Reading a nanobody interface on a DjlA-type domain

The starting design is a nanobody that sits against a helical surface of its target, a co-chaperone DjlA N-terminal domain-containing protein from the PVC group of bacteria. Everything here is computed rather than measured, with effects on binding inferred from how well the interface rates in each predicted complex.

Target sequence: MTHVKNLSSDQKKCHLRNLTALAMKDGKLAQSERDLLEVIAREWGFSQKEMDAVAAHPNTIEFKIPGDPDARFHMLYDFIEMMIIDGELKNVERELCEAMTERLGFPQTAIRTIINGILEGNRNLSDPDDIRAGLRRKILGH

Starting nanobody: QVQLVESGGGLVQVGGSLRLSCVVSGSGKYSGLIGWYRQAPGKRREMVADILGNFPNGYAGSVKGRFTISRDNAKKTSYLQMNNVKPEDTGVYYCRLGFRDGYWGQGTQVTVSS

The predicted pose of the binder on its target:
Amino acid sequence: MTHVKNLSSDQKKCHLRNLTALAMKDGKLAQSERDLLEVIAREWGFSQKEMDAVAAHPNTIEFKIPGDPDARFHMLYDFIEMMIIDGELKNVERELCEAMTERLGFPQTAIRTIINGILEGNRNLSDPDDIRAGLRRKILGH
Amino acid sequence: QVQLVESGGGLVQVGGSLRLSCVVSGSGKYSGLIGWYRQAPGKRREMVADILGNFPNGYAGSVKGRFTISRDNAKKTSYLQMNNVKPEDTGVYYCRLGFRDGYWGQGTQVTVSS
């Protein structure tokens, strides 16, 4: 089991669309948000053509909130995991993280909980799927 | 294709000091998470120390206060300063870059002699 890299192409496109929608202001992408989205999309394995297709219609991109709580958790987890790969959250990354967390219906403390859980699990060389499952149980309460 | 090369291992007397280095090279991304792990014969590989951006450094309880991790991003190098070494510090020390799908070095042997 897996994080963003093992998601289907359609699931990855949904994540990219949602991140683009969060980053837009007044129907446009600022350069700093565009630069960040390019970094994230490259880490997710998108081609330049795929990234261009998403960016070509920014005014039609809307944030889609999954109805399923598990899907919302996995979306938040994938985003946080990708953001911490670079070693720190820049101001833009932090703002997107907080916006994503709020839109998905999670408390802001979930960000720290997930970051700390990933770091601790990584230090213990735990199975990534076990780390995610444990955090899911902690955040969703079952 | 990222490569990690550890150096600085060797024989050190109990109570002595040793400094390990890990140089990251190649055309890959230099990630923010750098870690040192060690493995003694017959034991599992265990975390020793890690450094992630401006987060507080992580240390295993058995090395806290004796070992210090640091990094020089311009040189893509991390360091593990080992002070007041003990026999239980003997093992192969590995540098790690990144998380779960990250990169490992070949390891460098540290042997603490009495």
């Amino acid at each position: 089991m897996t994080h963003v890299k093992n998601l289907s192409s359609d699931q990855k496109k949904c994540h990219l669309r949602n991140l683009t929608a969060l980053a837009m202001k007044d129907g446009k992408l600022a350069q700093s948000e565009r630069d960040l989205l390019e970094v994230i999309a490259r880490e997710w394995g998108f081609s330049q053509k795929e990234m261009d297709a998403v960016a070509a219609h920014p005014n039609t991109i809307e944030f889609k909130i999954p109805g399923d709580p598990d899907a919302r958790f996995h979306m938040l987890y994938d985003f946080i995991e990708m953001m911490i790969i670079d070693g720190e959250l820049k101001n833009v990354e932090r703002e997107l993280c907080e916006a994503m967390t709020e839109r998905l219906g999670f408390p802001q403390t979930a960000i720290r909980t997930i970051i700390n859980g990933i770091l601790e699990g990584n230090r213990n060389l735990s199975d990534p799927d076990d780390i995610r499952a444990g955090l899911r149980r902690k955040i969703l309460g079952h | 294709q990222v490569q990690l090369v550890e150096s600085g291992g060797g024989l050190v007397q109990v109570g002595g000091s040793l400094r390990l280095s890990c140089v990251v090279s190649g055309s890959g991304k230099y990630s923010g998470l750098i870690g040192w792990y060690r493995q003694a014969p017959g034991k599992r590989r265990e975390m020793v120390a890690d450094i992630l951006g401006n987060f507080p450094n992580g240390y295993a309880g058995s090395v806290k206060g004796r070992f210090t991790i640091s990094r020089d991003n311009a040189k893509k190098t991390s360091y593990l300063q080992m002070n007041n070494v003990k026999p239980e510090d003997t093992g192969v020390y590995y540098c790690r870059l990144g998380f779960r799908d990250g990169y490992w070095g070949q390891g460098t042997q540290v042997t603490v002699s009495s």

Residues are numbered sequentially along each chain, not by an antibody scheme.

In the nanobody's CDR3, Phe99 lies against the target's Ile84, Ile85, Ile118, Leu119 and Asn122. Arg96 and the backbone of Arg100 hydrogen-bond to Asn122, while Arg100 and Asp101 form salt bridges with target Glu81 and Lys5, respectively. In CDR2, Asp50 pairs with target Arg123, Leu52 meets Leu119, and Phe55 meets Ile115. The framework joins in: Tyr37 bonds to the backbone of Asn122, Met47 rests on Arg123, and Tyr37 and Trp104 cover Leu125.

Each trial mutates the best nanobody so far, called the reference, and is compared with it.

What does S31Y do in CDR1? Predicted binding is about the same. Ser31 only grazes the target's Ile85, and the tyrosine finds no lasting partner, so its ring appears to add nothing.

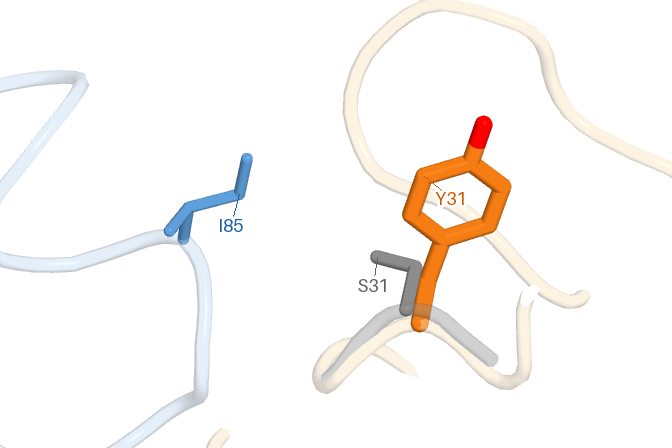
S31Y beside target Ile85, with the old side chain in gray, the new one in orange and target residues in blue. In every panel, a dashed line is a polar contact in that particular model; a bond that most other predictions lack is treated as absent in the text.

How does S31R fare at the same position? It too leaves predicted binding essentially unchanged. Arg31 forms salt bridges with the target's Asp86 and Glu88 but also comes near the positive Lys90. Repulsion may offset the attraction, and exposed ion pairs often gain little over contact with water. Ser31 stays.

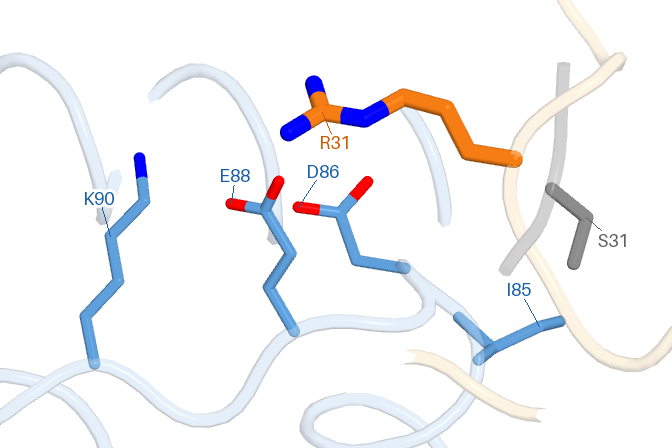
S31R with target Ile85, Asp86, Glu88 and Lys90.

What happens when K29N and G32N in CDR1 are combined with R96Q in CDR3? The variant is predicted to bind worse, and it cannot be placed reliably on the target. In the reference, Lys29 and Gly32 make only glancing contacts, whereas Arg96 bonds to both the side chain and backbone of target Asn122. A shorter glutamine might not reach, but the three mutations cannot be separated here.

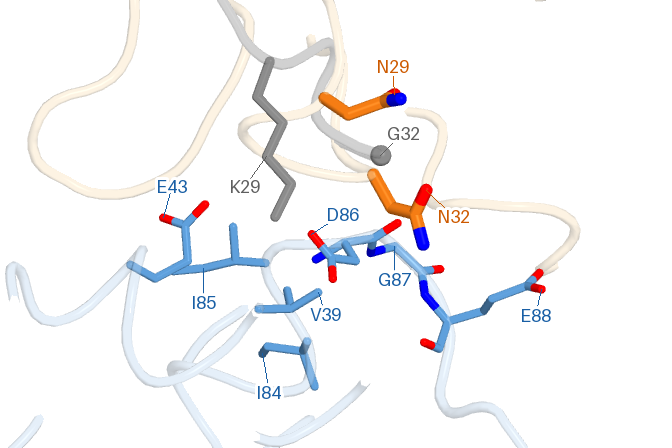
G32N and K29N laid onto the reference pose, near target residues including Val39, Ile85, Asp86 and Gly87.

What follows from N54G in CDR2? There is no real change in predicted binding. Neither residue holds a steady contact with the target. Small shifts elsewhere, including a new bond from the nanobody's Ser31 to the Asp86 backbone, bring no net gain, and the mutation is not kept.

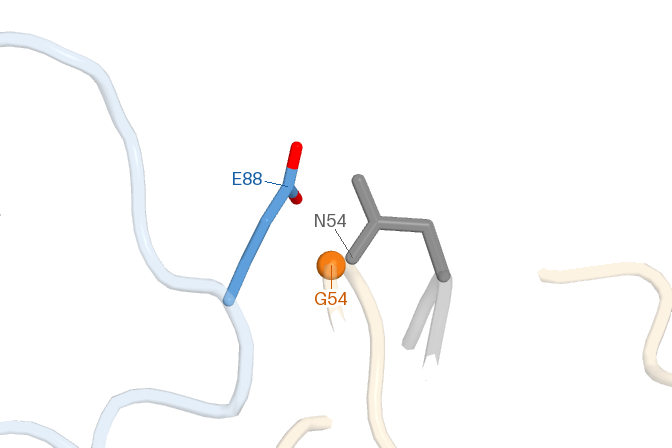
N54G near target Glu88.

How does the nanobody respond to G32W in CDR1? Predicted binding is weaker, and no dependable pose emerges. Gly32 lies just beside the target's Ile85 and Gly87, so a bulky indole may have no room, or the nanobody's loop may need glycine's flexibility.

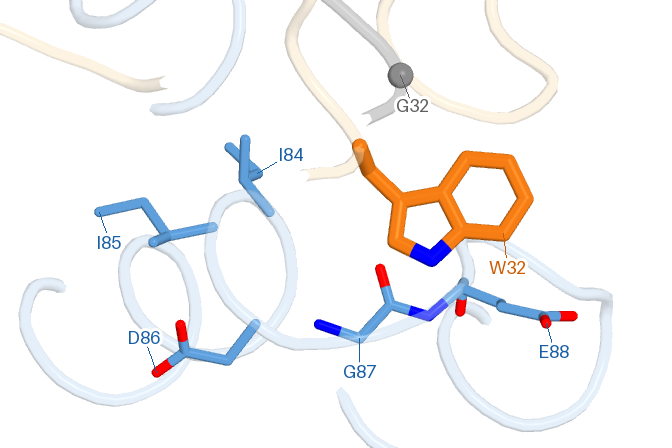
G32W beside the target stretch from Ile84 to Glu88.

What is the effect of G58Y in CDR2? This variant is predicted to bind better and becomes the reference. Gly58 hardly reaches the target's Arg123, whereas Tyr58 lies against it. Aromatic rings suit arginine's flat, charged end and its aliphatic stem, so the tyrosine probably fills useful space beside a residue already held by the nanobody's Met47 and Asp50.

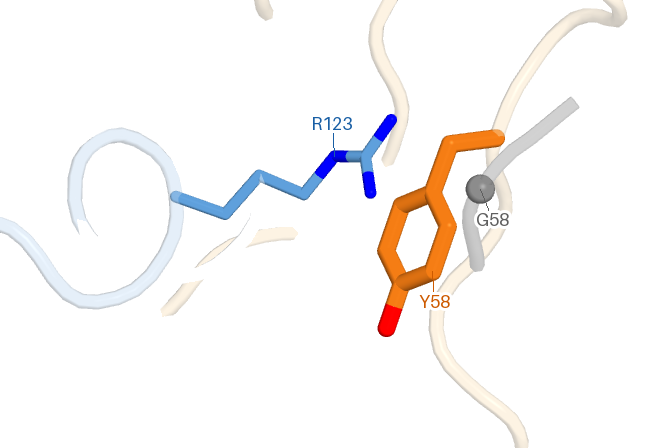
G58Y with target Arg123.

What does R100Y do in CDR3? Predicted binding is stronger, and Tyr100 is carried forward. Arg100 has a salt bridge to the target's Glu81 but sits close to the like-charged Arg132. Tyr100 hydrogen-bonds to Glu81 and packs against it, while keeping the contact with Pro128 and the backbone bond to Asn122. A neutral ring likely satisfies the acid without the repulsion.

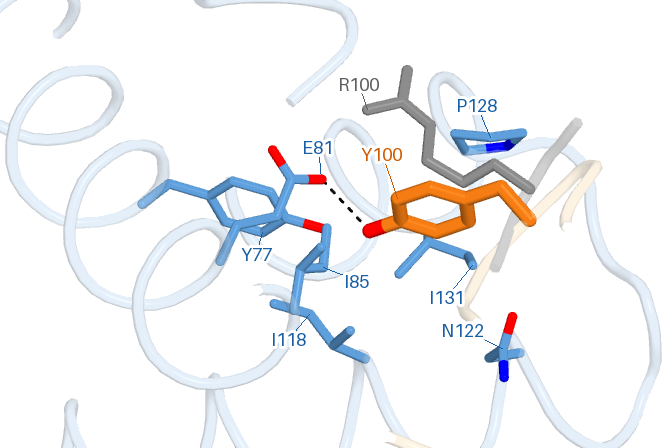
R100Y among target residues including Tyr77, Glu81, Asn122, Pro128 and Ile131.

How does G98K, in the same loop, compare? It is predicted to bind worse. Lys98 presses on the target's Asn122, which glycine only brushes. Although some contacts appear elsewhere, Arg96 loses its bond to the Asn122 side chain and Phe99 leaves target Ile84. The added bulk seems to disturb better-placed neighbors, and Gly98 stays.

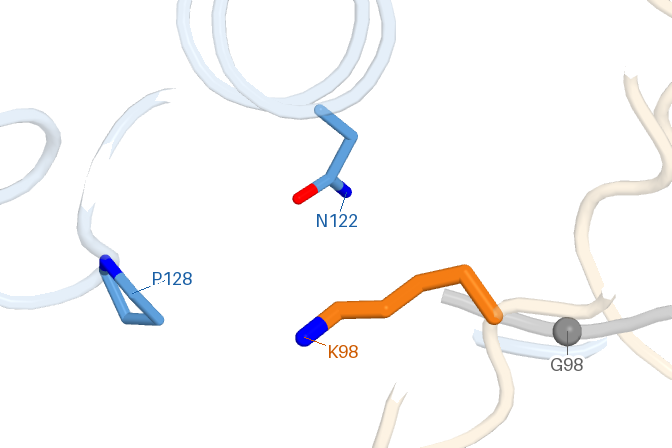
G98K with target Asn122 and Pro128.

What comes of G53T in CDR2? Predicted binding holds level. A faint contact with the target's Glu88 gives way to an equally faint one with Gly87, and the reference stands.

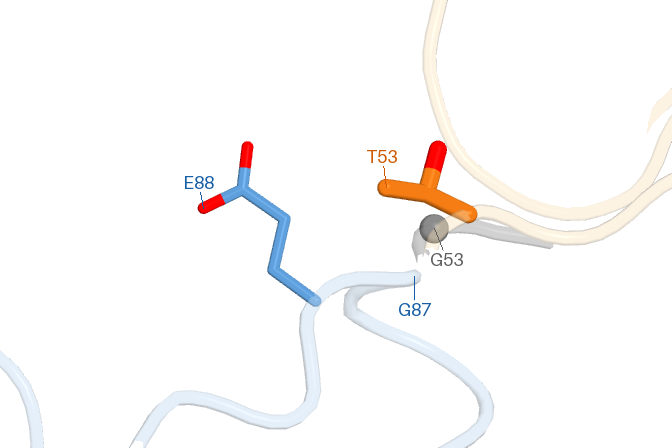
G53T near target Gly87 and Glu88.

What does N54G do now that Tyr58 and Tyr100 are present? Again, predicted binding hardly moves. Asn54 skims the target's Glu88 and Leu89, and glycine makes no steady contact, so little is lost or gained. The reference is unchanged.

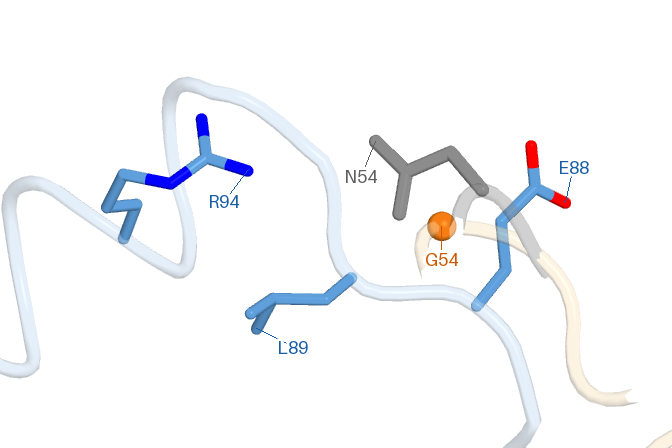
N54G near target Glu88, Leu89 and Arg94.

What if G53T, N54G and F55D are made together? The variant is predicted to bind better, and all three mutations enter the reference. Thr53 now makes backbone-to-backbone hydrogen bonds with the target's Gly87 and Leu89 and rests on Glu88, while Gly54 lies lightly by Leu89 and Arg94. Asp55 trades phenylalanine's contact with Ile115 for a salt bridge to Arg112. In CDR1, Gly32 gains a backbone bond to target Asp86, and Leu33 settles on Leu119.

The mutations at 53 and 54 each change little alone, and F55D is never tested alone, so the credit belongs to the set. Together they seem to let CDR2 lie along the target's loop, whose exposed backbone offers hydrogen-bond partners.

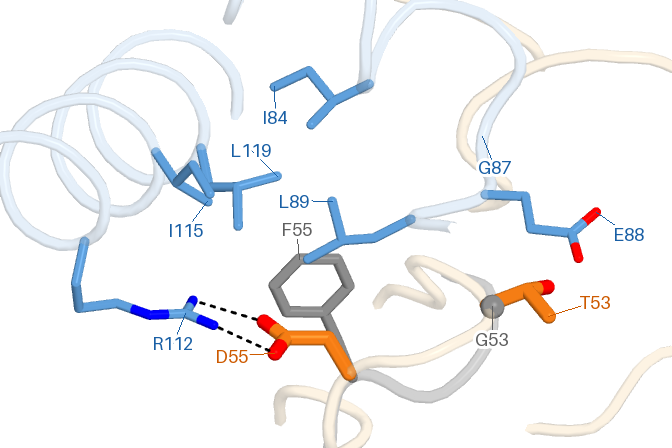
F55D and G53T with target residues including Gly87, Glu88, Leu89, Arg112 and Ile115.

How does G32R fare in this setting? Predicted binding is weaker. Arg32 reaches the target's Ile84 backbone and Leu89, but glycine's backbone bond to Asp86 disappears. Ser31 also loses its bond to Asp86, and Leu33 comes off Leu119. As with tryptophan, a side chain here appears to prevent CDR1 from approaching closely.

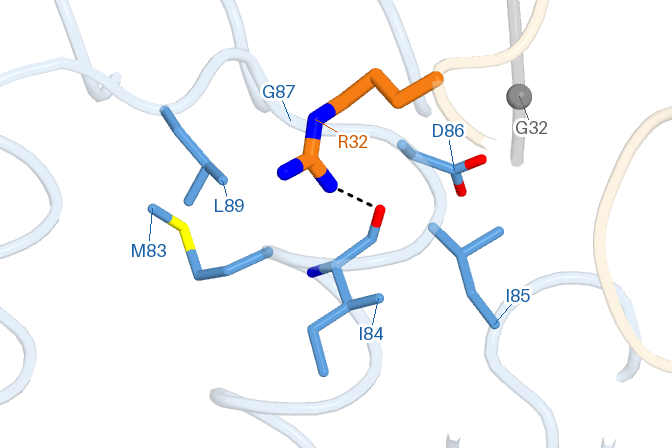
G32R with target residues including Ile84, Asp86 and Leu89.

What happens when G54N restores the original asparagine? The nanobody is predicted to bind far worse. Asn54 finds no steady partner, Ser31 and Gly32 lose their bonds to target Asp86, and Tyr37 shifts its bond from the Asn122 backbone to that of Arg123. A new salt bridge from Lys29 to Asp86 does not compensate. Glycine makes little difference in the earlier designs but matters alongside Thr53 and Asp55, perhaps because this loop shape needs backbone angles that glycine adopts most easily.

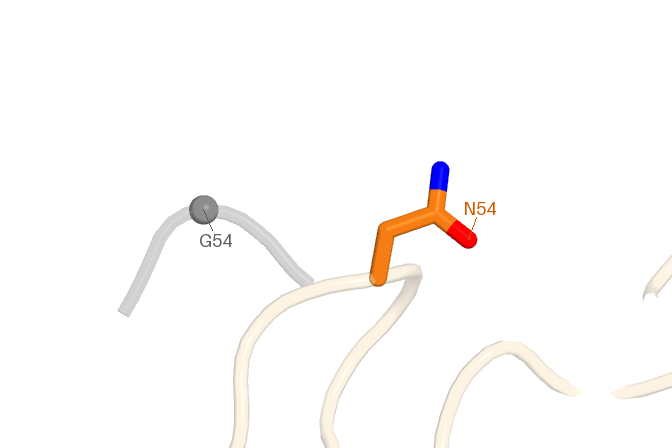
G54N, with the old binder laid onto the new pose and no target residue near enough to draw.

What is the result of G32P in CDR1 together with F99Y and Y100H in CDR3? Predicted binding is much weaker, with no trustworthy pose. Proline lacks the backbone hydrogen that Gly32 could donate to target Asp86. Tyr99 would bring a hydroxyl into a largely hydrophobic patch, and the shorter His100 might miss target Glu81. Any of these could contribute, and the trial cannot tell them apart.

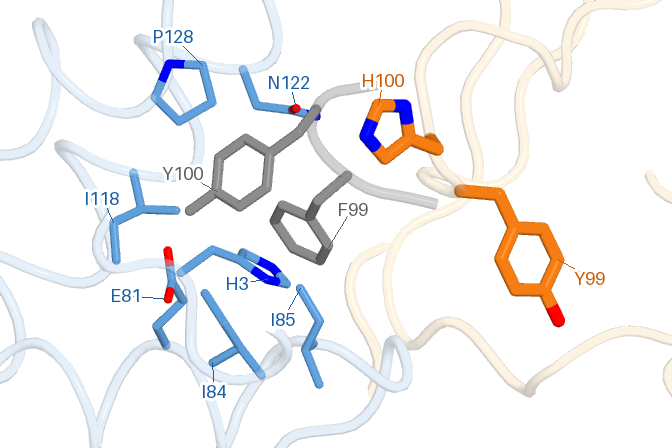
Y100H and F99Y laid onto the reference pose, among target residues including Glu81, Ile84, Ile85, Ile118 and Asn122.

What does L33R do in CDR1? It is predicted to bind far worse, and the complex has no reliable arrangement. Leu33 makes a hydrophobic contact with the target's Leu119. Arginine would put a charge against that nonpolar surface and near target Arg123, a plausible reason for the loss.

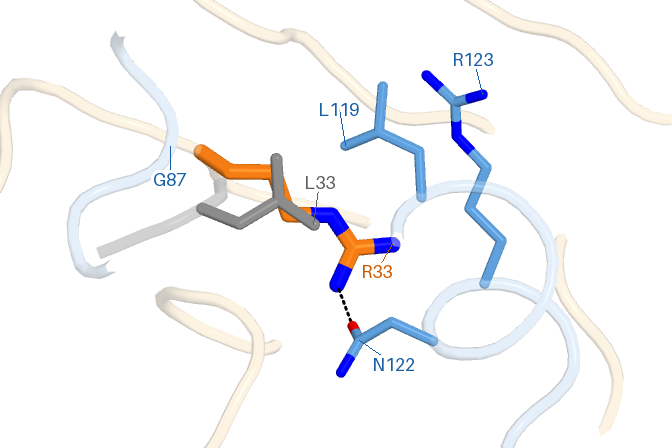
L33R with target Gly87, Leu119, Asn122 and Arg123.

How does T53R compare in CDR2? Predicted binding is far weaker. Arg53 still touches the target's Glu88 and bonds to the backbone of Met83 and Gly87, but threonine's backbone-to-backbone pairing with Gly87 and Leu89 is gone. CDR1 also loses its hold on Asp86 and Leu119. The long side chain seems to displace both loops.

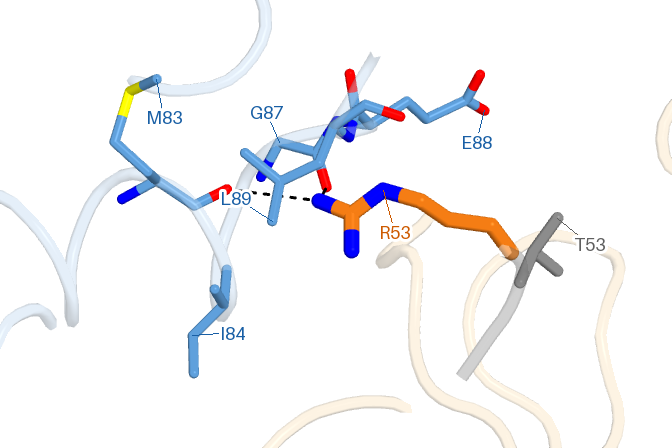
T53R with target Met83, Ile84, Gly87, Glu88 and Leu89.

What happens when Y58G returns that position to glycine? The variant is predicted to bind worse. Gly58 scarcely meets the target's Arg123, Asp50 packs less closely against that arginine, and Gly32 loses its bond to Asp86. This agrees with the earlier gain from tyrosine, which stays.

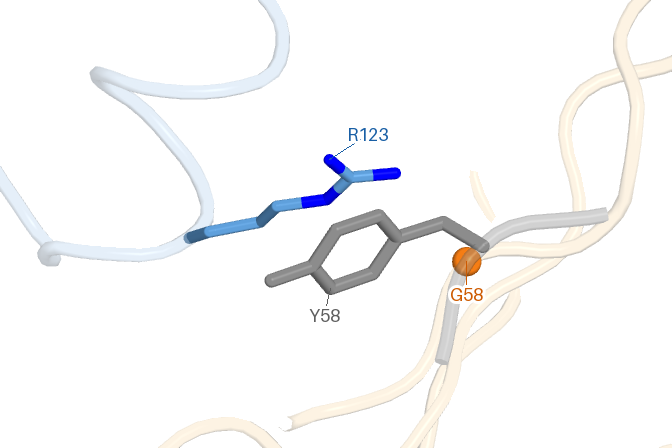
Y58G with target Arg123.

The best design overall carries G53T, N54G, F55D, G58Y and R100Y. It is predicted to bind far better than the start, though confidence in its modelled interface is only moderate.

Final nanobody: QVQLVESGGGLVQVGGSLRLSCVVSGSGKYSGLIGWYRQAPGKRREMVADILTGDPNYYAGSVKGRFTISRDNAKKTSYLQMNNVKPEDTGVYYCRLGFYDGYWGQGTQVTVSS

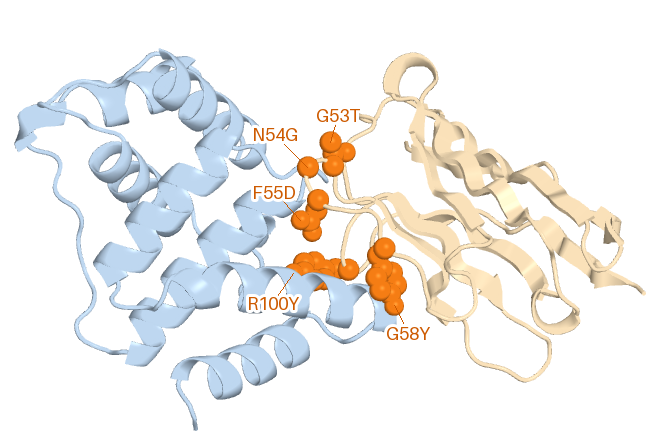
The final complex, with the target in pale blue, the nanobody in pale orange and the side chains that differ from the start as orange spheres.

On the target's helical face, the predictions favor nonpolar side chains, the nanobody's Phe99 and Leu33, over the patch formed by Ile84, Ile85, Ile118 and Leu119. Target Asn122 takes hydrogen bonds from Tyr37, Arg96 and the backbone at 100. Target Arg123 suits an acid at 50 with an aromatic ring at 58, and Glu81 suits tyrosine at 100 better than arginine. Framework Tyr37, Met47 and Trp104 complete the cover over Arg123 and Leu125.

Along the target's loop from Asp86 to Leu89, the predictions favor close backbone pairing. That comes with glycine at nanobody position 32 and the combination of Thr53, Gly54 and Asp55, the last paired with target Arg112. They disfavor bulky side chains at 32, arginine at 33 or 53, lysine at 98, and asparagine at 54 once its neighbors have changed. Enlarging Ser31 brings no predicted benefit, even when it adds salt bridges to the acidic loop.